Interviewer: The target is the acid stress protein IbaG from Enterobacterales: MENHEIQTVLMNALSLQEAHVSGDGSHFQVIAVGEVFDGMSRVKKQQAVYGPLAEYIADNRIHALSIKAYTPQEWARDRKLNGF

The starting design is a 93-residue minibinder: SLTPEEKEKFEEAQKPLEKLLEPIYIKTFRLKSERKKRRMVRLIRRLIRLVSNPKSTKRQKRRVLDKMLFTVRKNPKNFRAVMRLKRFVMANS

A model of the two together, with the target as the first chain:
Amino acid sequence: MENHEIQTVLMNALSLQEAHVSGDGSHFQVIAVGEVFDGMSRVKKQQAVYGPLAEYIADNRIHALSIKAYTPQEWARDRKLNGF
Amino acid sequence: SLTPEEKEKFEEAQKPLEKLLEPIYIKTFRLKSERKKRRMVRLIRRLIRLVSNPKSTKRQKRRVLDKMLFTVRKNPKNFRAVMRLKRFVMANS
Repeated sequence: MENHEIQTVLMNALSLQEAHVSGDGSHFQVIAVGEVFDGMSRVKKQQAVYGPLAEYIADNRIHALSIKAYTPQEWARDRKLNGF
Repeated sequence: SLTPEEKEKFEEAQKPLEKLLEPIYIKTFRLKSERKKRRMVRLIRRLIRLVSNPKSTKRQKRRVLDKMLFTVRKNPKNFRAVMRLKRFVMANS
């Protein structure tokens, strides 16, 4: 699965402000930035990102997935720590 | 009712949970039994509600974790991933 395909799925499913996807076609890292995450705990945000990707995990298009999820406010604080 | 400082400390303590949940999501979505998959998804959601609430009890979390273990008792890799999660949650409850 291509990085931009994951980005598009997440941007559309969660109405994200930003999504940054890196990976080797098997193992992916996702940074998701969205107002949808406001009021969610860390583990709830993780759950919200896994939902749209479940079928790709089930059919082995995604083998491993590491998620960082932020509200836009949290991202404004942390973006430099992530190299942005 | 938590202060902003207590809330932030509680949220920071959830970072290890994210890593322990990652393999459980992967293994759950790959379960061949749709019934087991649906049950595991419900149990994961219930556990997340409990661990996101600072006032939940150790017993409430243990009961959900034990139901998860029973559900995947014949799936050794999934069972081991849930056992690691249980050890962490029980030690930190």

How does it sit?

Designer: Every structure and outcome here comes from prediction, with no binding measured. The binder's first helix supplies most of the interface. Its Gln14, Lys15, Leu17, Glu18 and Leu21 gather around target Arg42 and Val43, while its Tyr25, Ile26, Phe29 and Arg30 cover the stretch from target Gln46 to Ile62. From the second helix, Ile48 rests against target Val43, Lys44 and Gln47, and Ser52 hydrogen-bonds to target Ser41.

Interviewer: Does mutating the binder with p.Arg30Lys, p.Lys37Gln and p.Lys61Leu leave its affinity intact?

Designer: No, predicted affinity drops sharply, with no reliable pose. Binder Arg30 hydrogen-bonds to target Asn60 and the backbone of Ile57 and Ile62, a network that lysine's single amine may not sustain. Binder Lys37 only grazes target Ala58 and binder Lys61 has no stable contact, so I suspect position 30, though it isn't isolated.

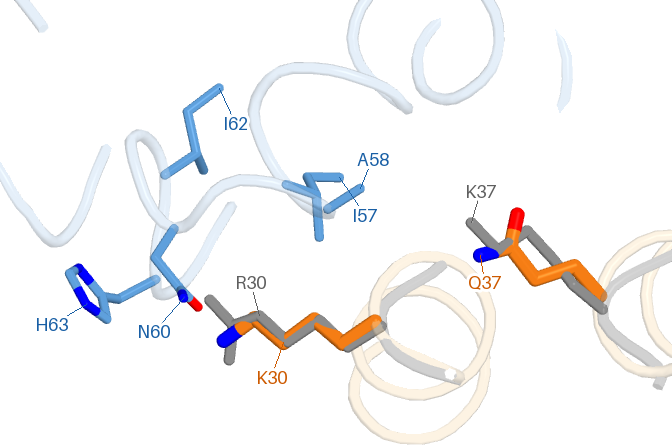
Mutations p.Arg30Lys and p.Lys37Gln are overlaid on the earlier pose, with old side chains gray, new ones orange, and target residues, including Ile57, Ala58, Asn60 and Ile62, blue. Only one of the repeated predictions is pictured each time, with dashes for its possible hydrogen bonds; the text follows the consensus of the predictions, so the two can differ.

Interviewer: Should I expect p.Glu18Gln, p.Leu21Phe and p.Tyr25Phe to boost binding?

Designer: No, expect a steep decline and an uncertain placement. This mutant removes the charge pairing with target Arg42, enlarges the side chain against target Val43, and takes the hydroxyl off the ring lying on target Gln46, Gln47 and Tyr50. It can't separate those effects.

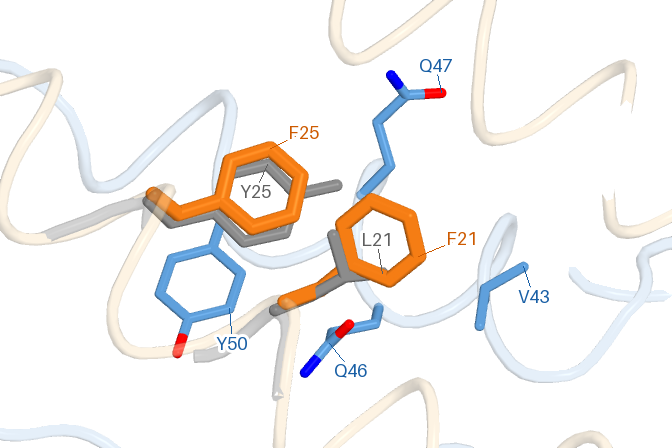
Mutations p.Tyr25Phe and p.Leu21Phe are overlaid on the earlier pose beside target Val43, Gln46, Gln47 and Tyr50.

Interviewer: Does p.Lys27Glu favour binding or disfavour it?

Designer: It strongly disfavours it in the prediction, leaving no dependable pose. Binder Lys27, on the first helix, has no lasting target contact, so contacts don't explain the cost of reversing its charge.

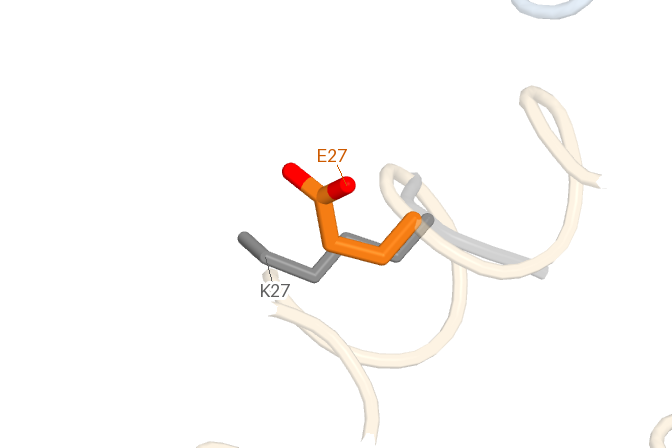
Mutation p.Lys27Glu is overlaid on the earlier pose, with no target residue close enough to draw.

Interviewer: What does p.Arg45Lys do to the strength of the complex?

Designer: It strengthens it, as modelled. On the binder's second helix, arginine only brushes target Gln47, whereas lysine settles against it, perhaps because its slimmer tip fits more easily. This mutant becomes the current lead.

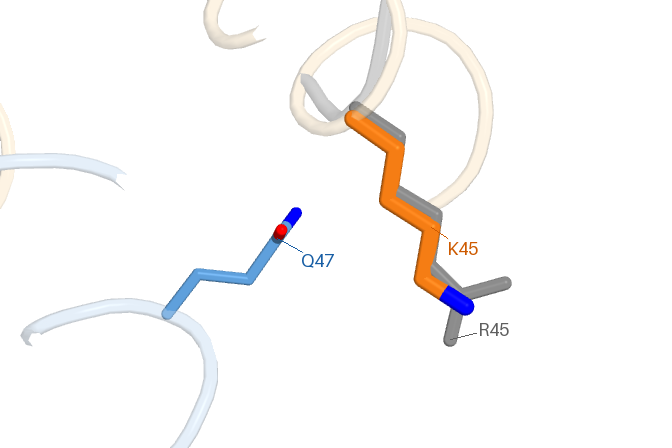
Mutation p.Arg45Lys is shown beside target Gln47.

Interviewer: Does p.Lys27Glu leave affinity intact on this new background?

Designer: No, computed affinity again plunges and the pose is unreliable. There is still no direct contact to account for it.

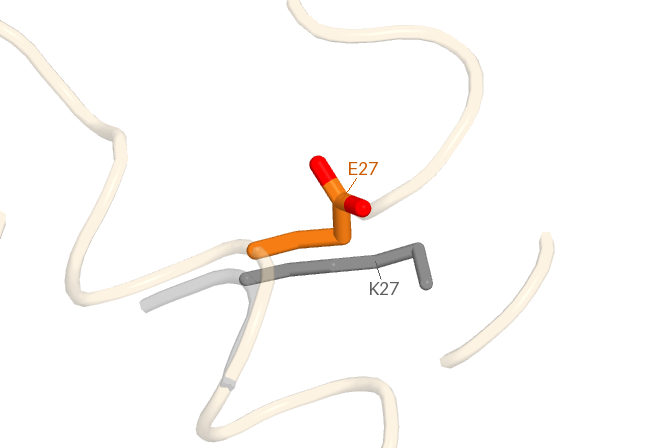
Mutation p.Lys27Glu is overlaid on the current lead's pose, with no target residue in drawing range.

Interviewer: Should I expect p.Gln14Asp to boost binding?

Designer: No, expect about the same. Like glutamine, aspartate hydrogen-bonds to the backbone of target Arg42 and nestles against that residue and Val43, so a shorter polar side chain seems adequate. Elsewhere, binder Ser52 loses its bond to target Ser41. The current lead keeps Gln14.

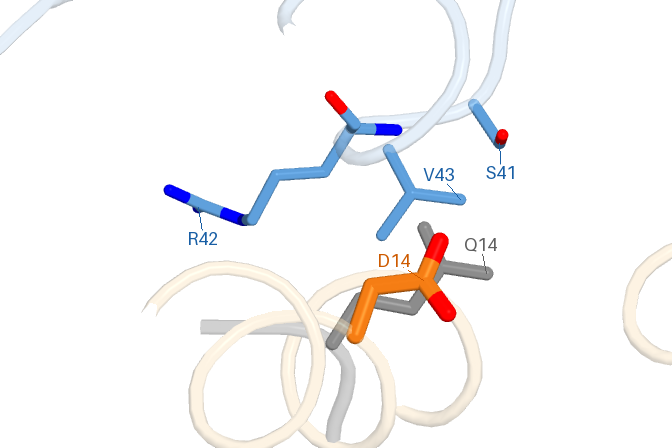
Mutation p.Gln14Asp is shown with target Ser41, Arg42 and Val43.

Interviewer: Do p.Ala13Lys, p.Glu18Gln and p.Asp66Asn together favour binding or disfavour it?

Designer: They favour it, the prediction says. Binder position 18 trades its salt bridge with target Arg42 for a hydrogen bond, keeps its contacts with target Gln46, and gains a bond to the backbone of target Ile67. An amide can donate hydrogen bonds where a carboxylate cannot, which may explain the gain. Binder positions 13 and 66 make no steady contact before or after, but all three mutations raise the net charge, and none earns sole credit. All join the current lead.

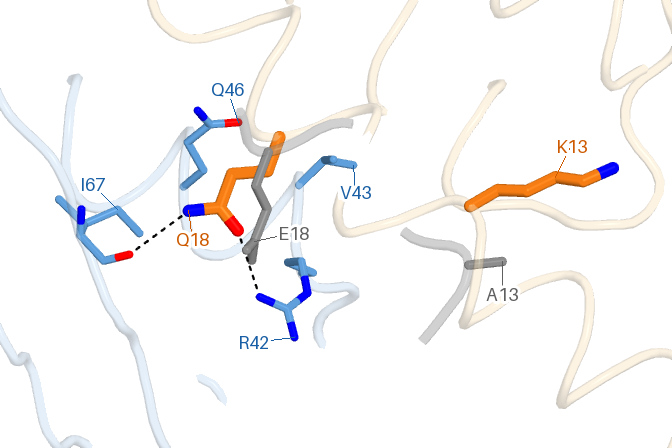
Mutations p.Glu18Gln and p.Ala13Lys are shown with target Arg42, Val43, Gln46 and Ile67.

Interviewer: What do p.Tyr25Leu, p.Arg30Asn and p.Lys45Asn do to the strength of the complex?

Designer: They greatly weaken the modelled complex, which has no convincing arrangement. Leucine removes the ring against target Tyr50, and asparagine at binder position 30 probably lacks the reach for target Ile57, Asn60 and Ile62. Binder Lys45 only skims target Gln47 in the current lead, but its share of the loss is unknown.

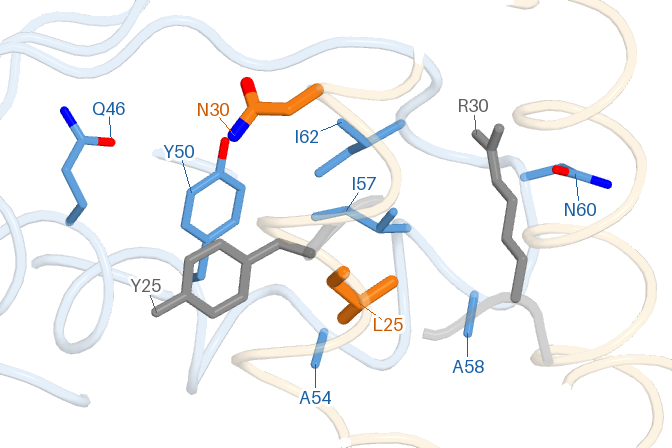
Mutations p.Tyr25Leu and p.Arg30Asn are shown with target residues including Tyr50, Ile57, Asn60 and Ile62.

Interviewer: Does p.Leu21Ile leave affinity intact?

Designer: No, predicted affinity falls a long way, and the binder can't be placed with confidence. Its Leu21 sits against target Val43. Isoleucine is the same size but branches nearer the backbone, so shape appears to matter here.

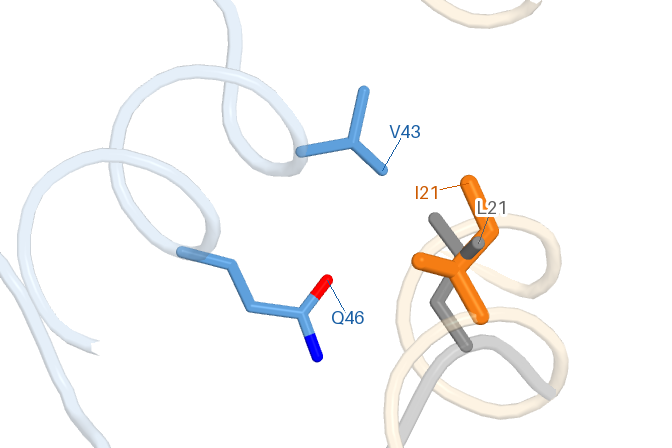
Mutation p.Leu21Ile is overlaid on the earlier pose near target Val43 and Gln46.

Interviewer: Should I expect a boost from p.Glu22Val?

Designer: No, expect a large decline and a doubtful pose. Binder Glu22 lies only lightly against target Gln46, Tyr50, Leu65 and Ser66, so contacts explain little. Valine may suit this partly polar patch poorly, or unsettle the first helix.

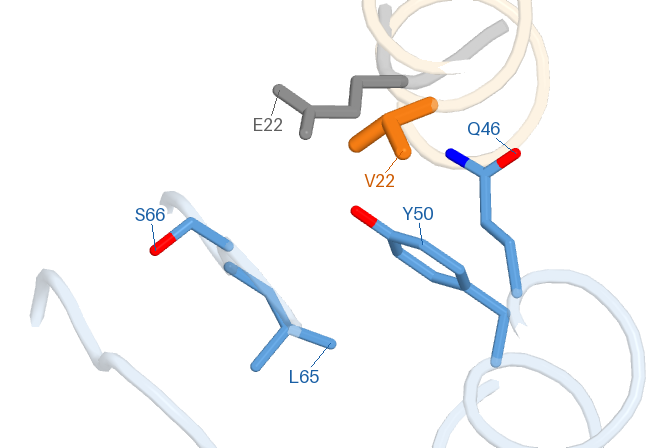
Mutation p.Glu22Val is overlaid on the earlier pose near target Gln46, Tyr50, Leu65 and Ser66.

Interviewer: Does p.Ile48Tyr favour binding or disfavour it?

Designer: It heavily disfavours predicted binding, and no trustworthy pose emerges. Binder Ile48 fits against target Val43, Lys44 and Gln47, where a long aromatic side chain probably lacks room.

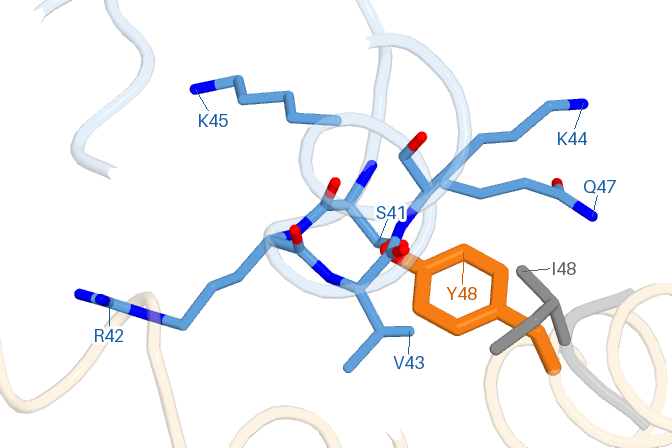
Mutation p.Ile48Tyr is overlaid on the earlier pose among target residues including Val43, Lys44 and Gln47.

Interviewer: What do p.Gln18Met, p.Leu21Phe and p.Lys27Leu do to the complex?

Designer: They are predicted to weaken it severely, leaving its geometry unresolved. Methionine lacks the amide that binder Gln18 offers to target Arg42 and Ile67, phenylalanine adds bulk by target Val43, and binder position 27 loses a charge outside the interface. Any of these could contribute.

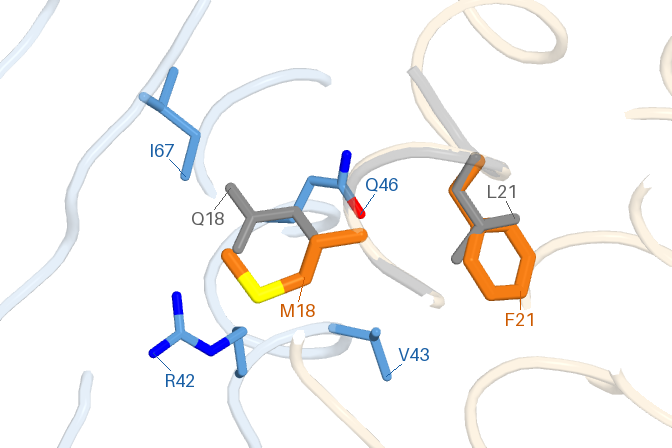
Mutations p.Gln18Met and p.Leu21Phe are overlaid on the earlier pose with target Arg42, Val43, Gln46 and Ile67.

Interviewer: Does p.Lys15Ile leave affinity intact?

Designer: No, computed affinity drops steeply. Both side chains lean on target Arg42, but with isoleucine the pose shifts. Removing a positive charge beside arginine might sound helpful, and the contacts don't reveal why it isn't.

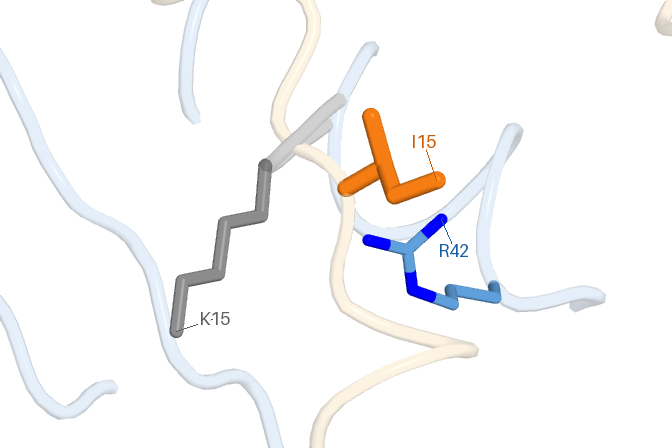
Mutation p.Lys15Ile is shown beside target Arg42, with the old binder overlaid on the new pose.

Interviewer: Should I expect p.Ile26Val, p.Phe29Leu and p.Arg30His to boost binding?

Designer: No, expect a heavy loss, with no settled pose. Binder Ile26 rests on target Ile57, and binder Phe29 spans target Tyr50, Ala54 and Ile57, so smaller side chains may leave that hydrophobic patch poorly covered. Histidine probably can't reproduce arginine's hydrogen bonds to target Ile57, Asn60 and Ile62 either. This mutant doesn't show which change costs most.

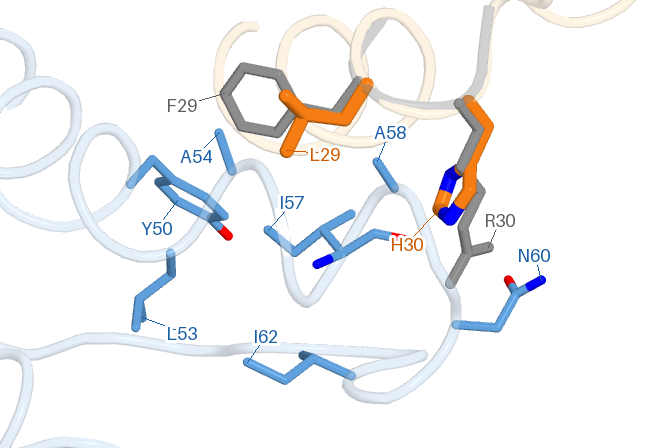
Mutations p.Phe29Leu and p.Arg30His are overlaid on the earlier pose with target residues including Tyr50, Ala54, Ile57, Asn60 and Ile62.

Interviewer: Does p.Leu21Phe alone favour binding or disfavour it?

Designer: It disfavours modelled binding by a wide margin. Phenylalanine still meets target Val43, but binder Gln14 loses its packing and hydrogen bond with that residue, and binder Gln18 loses its bond to target Ile67. The larger ring seems to keep its own contact at its neighbours' expense, which may also have hurt the two earlier mutants carrying it.

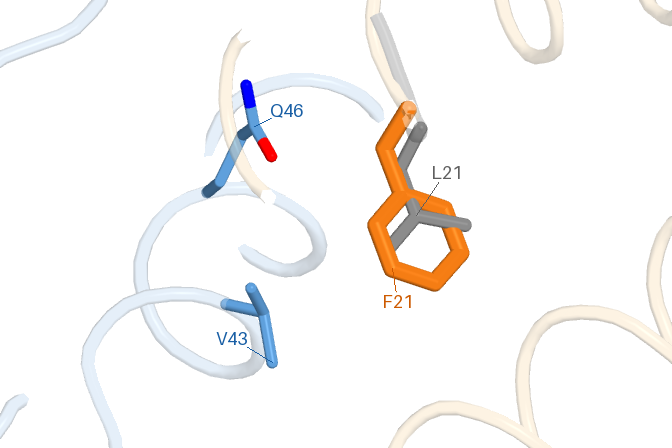
Mutation p.Leu21Phe is shown beside target Val43 and Gln46.

Interviewer: What does p.Pro16Val do to the strength of the complex?

Designer: It is predicted to strengthen it. Neither residue keeps a contact with the target, so contacts don't account for the gain. Proline lacks the backbone NH that a helix uses for hydrogen bonding, and valine may steady the binder's first helix between Gln14 and Gln18. This mutant becomes the current lead.

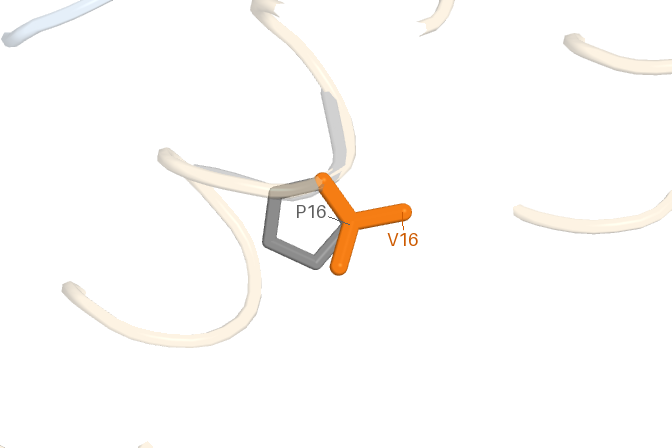
Mutation p.Pro16Val is shown, with no target residue near enough to draw.

Interviewer: Which design comes out best overall?

Designer: That one, which carries p.Ala13Lys, p.Pro16Val, p.Glu18Gln, p.Arg45Lys and p.Asp66Asn. It is predicted to bind far better than the start, through a confidently modelled interface in which binder Glu11 now forms a salt bridge with target Arg42. Its sequence is: SLTPEEKEKFEEKQKVLQKLLEPIYIKTFRLKSERKKRRMVRLIKRLIRLVSNPKSTKRQKRRVLNKMLFTVRKNPKNFRAVMRLKRFVMANS

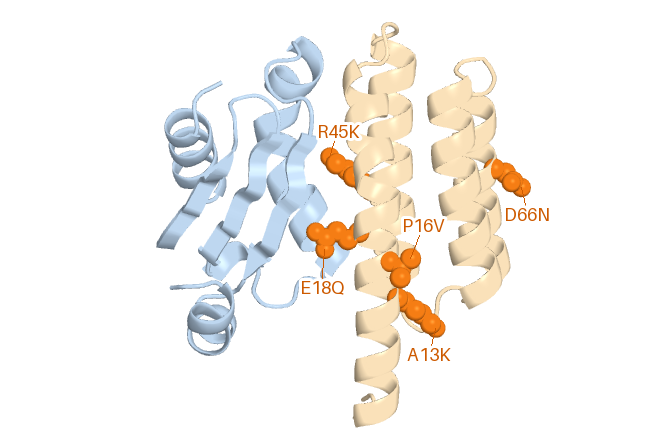
The whole final complex is shown with the target pale blue, the binder pale orange, and the side chains that differ from the start as orange spheres.

Interviewer: So what does this target want from a binder?

Designer: The predictions favour a helix with polar contacts on either side of a closely fitted hydrophobic stretch. Around target Arg42, that means the binder's acidic Glu11, glutamine or aspartate at 14, Lys15, and Gln18, whose amide also reaches the backbone of target Ile67. Target Val43 is best served by the binder's aliphatic Leu21 and Ile48, with binder Ser52 bonding to target Ser41 nearby. Binder Tyr25, Ile26 and Phe29 lay large side chains over target Tyr50, Ala54 and Ile57, and binder Arg30 hydrogen-bonds into the adjoining loop, though those four positions change only in combined mutants.

The predictions argue against aromatic rings at binder positions 21 and 48, isoleucine at 15 or 21, valine at 22 and glutamate at 27. They also prefer valine to proline at 16, so even positions off the contact face of the binding helix deserve attention.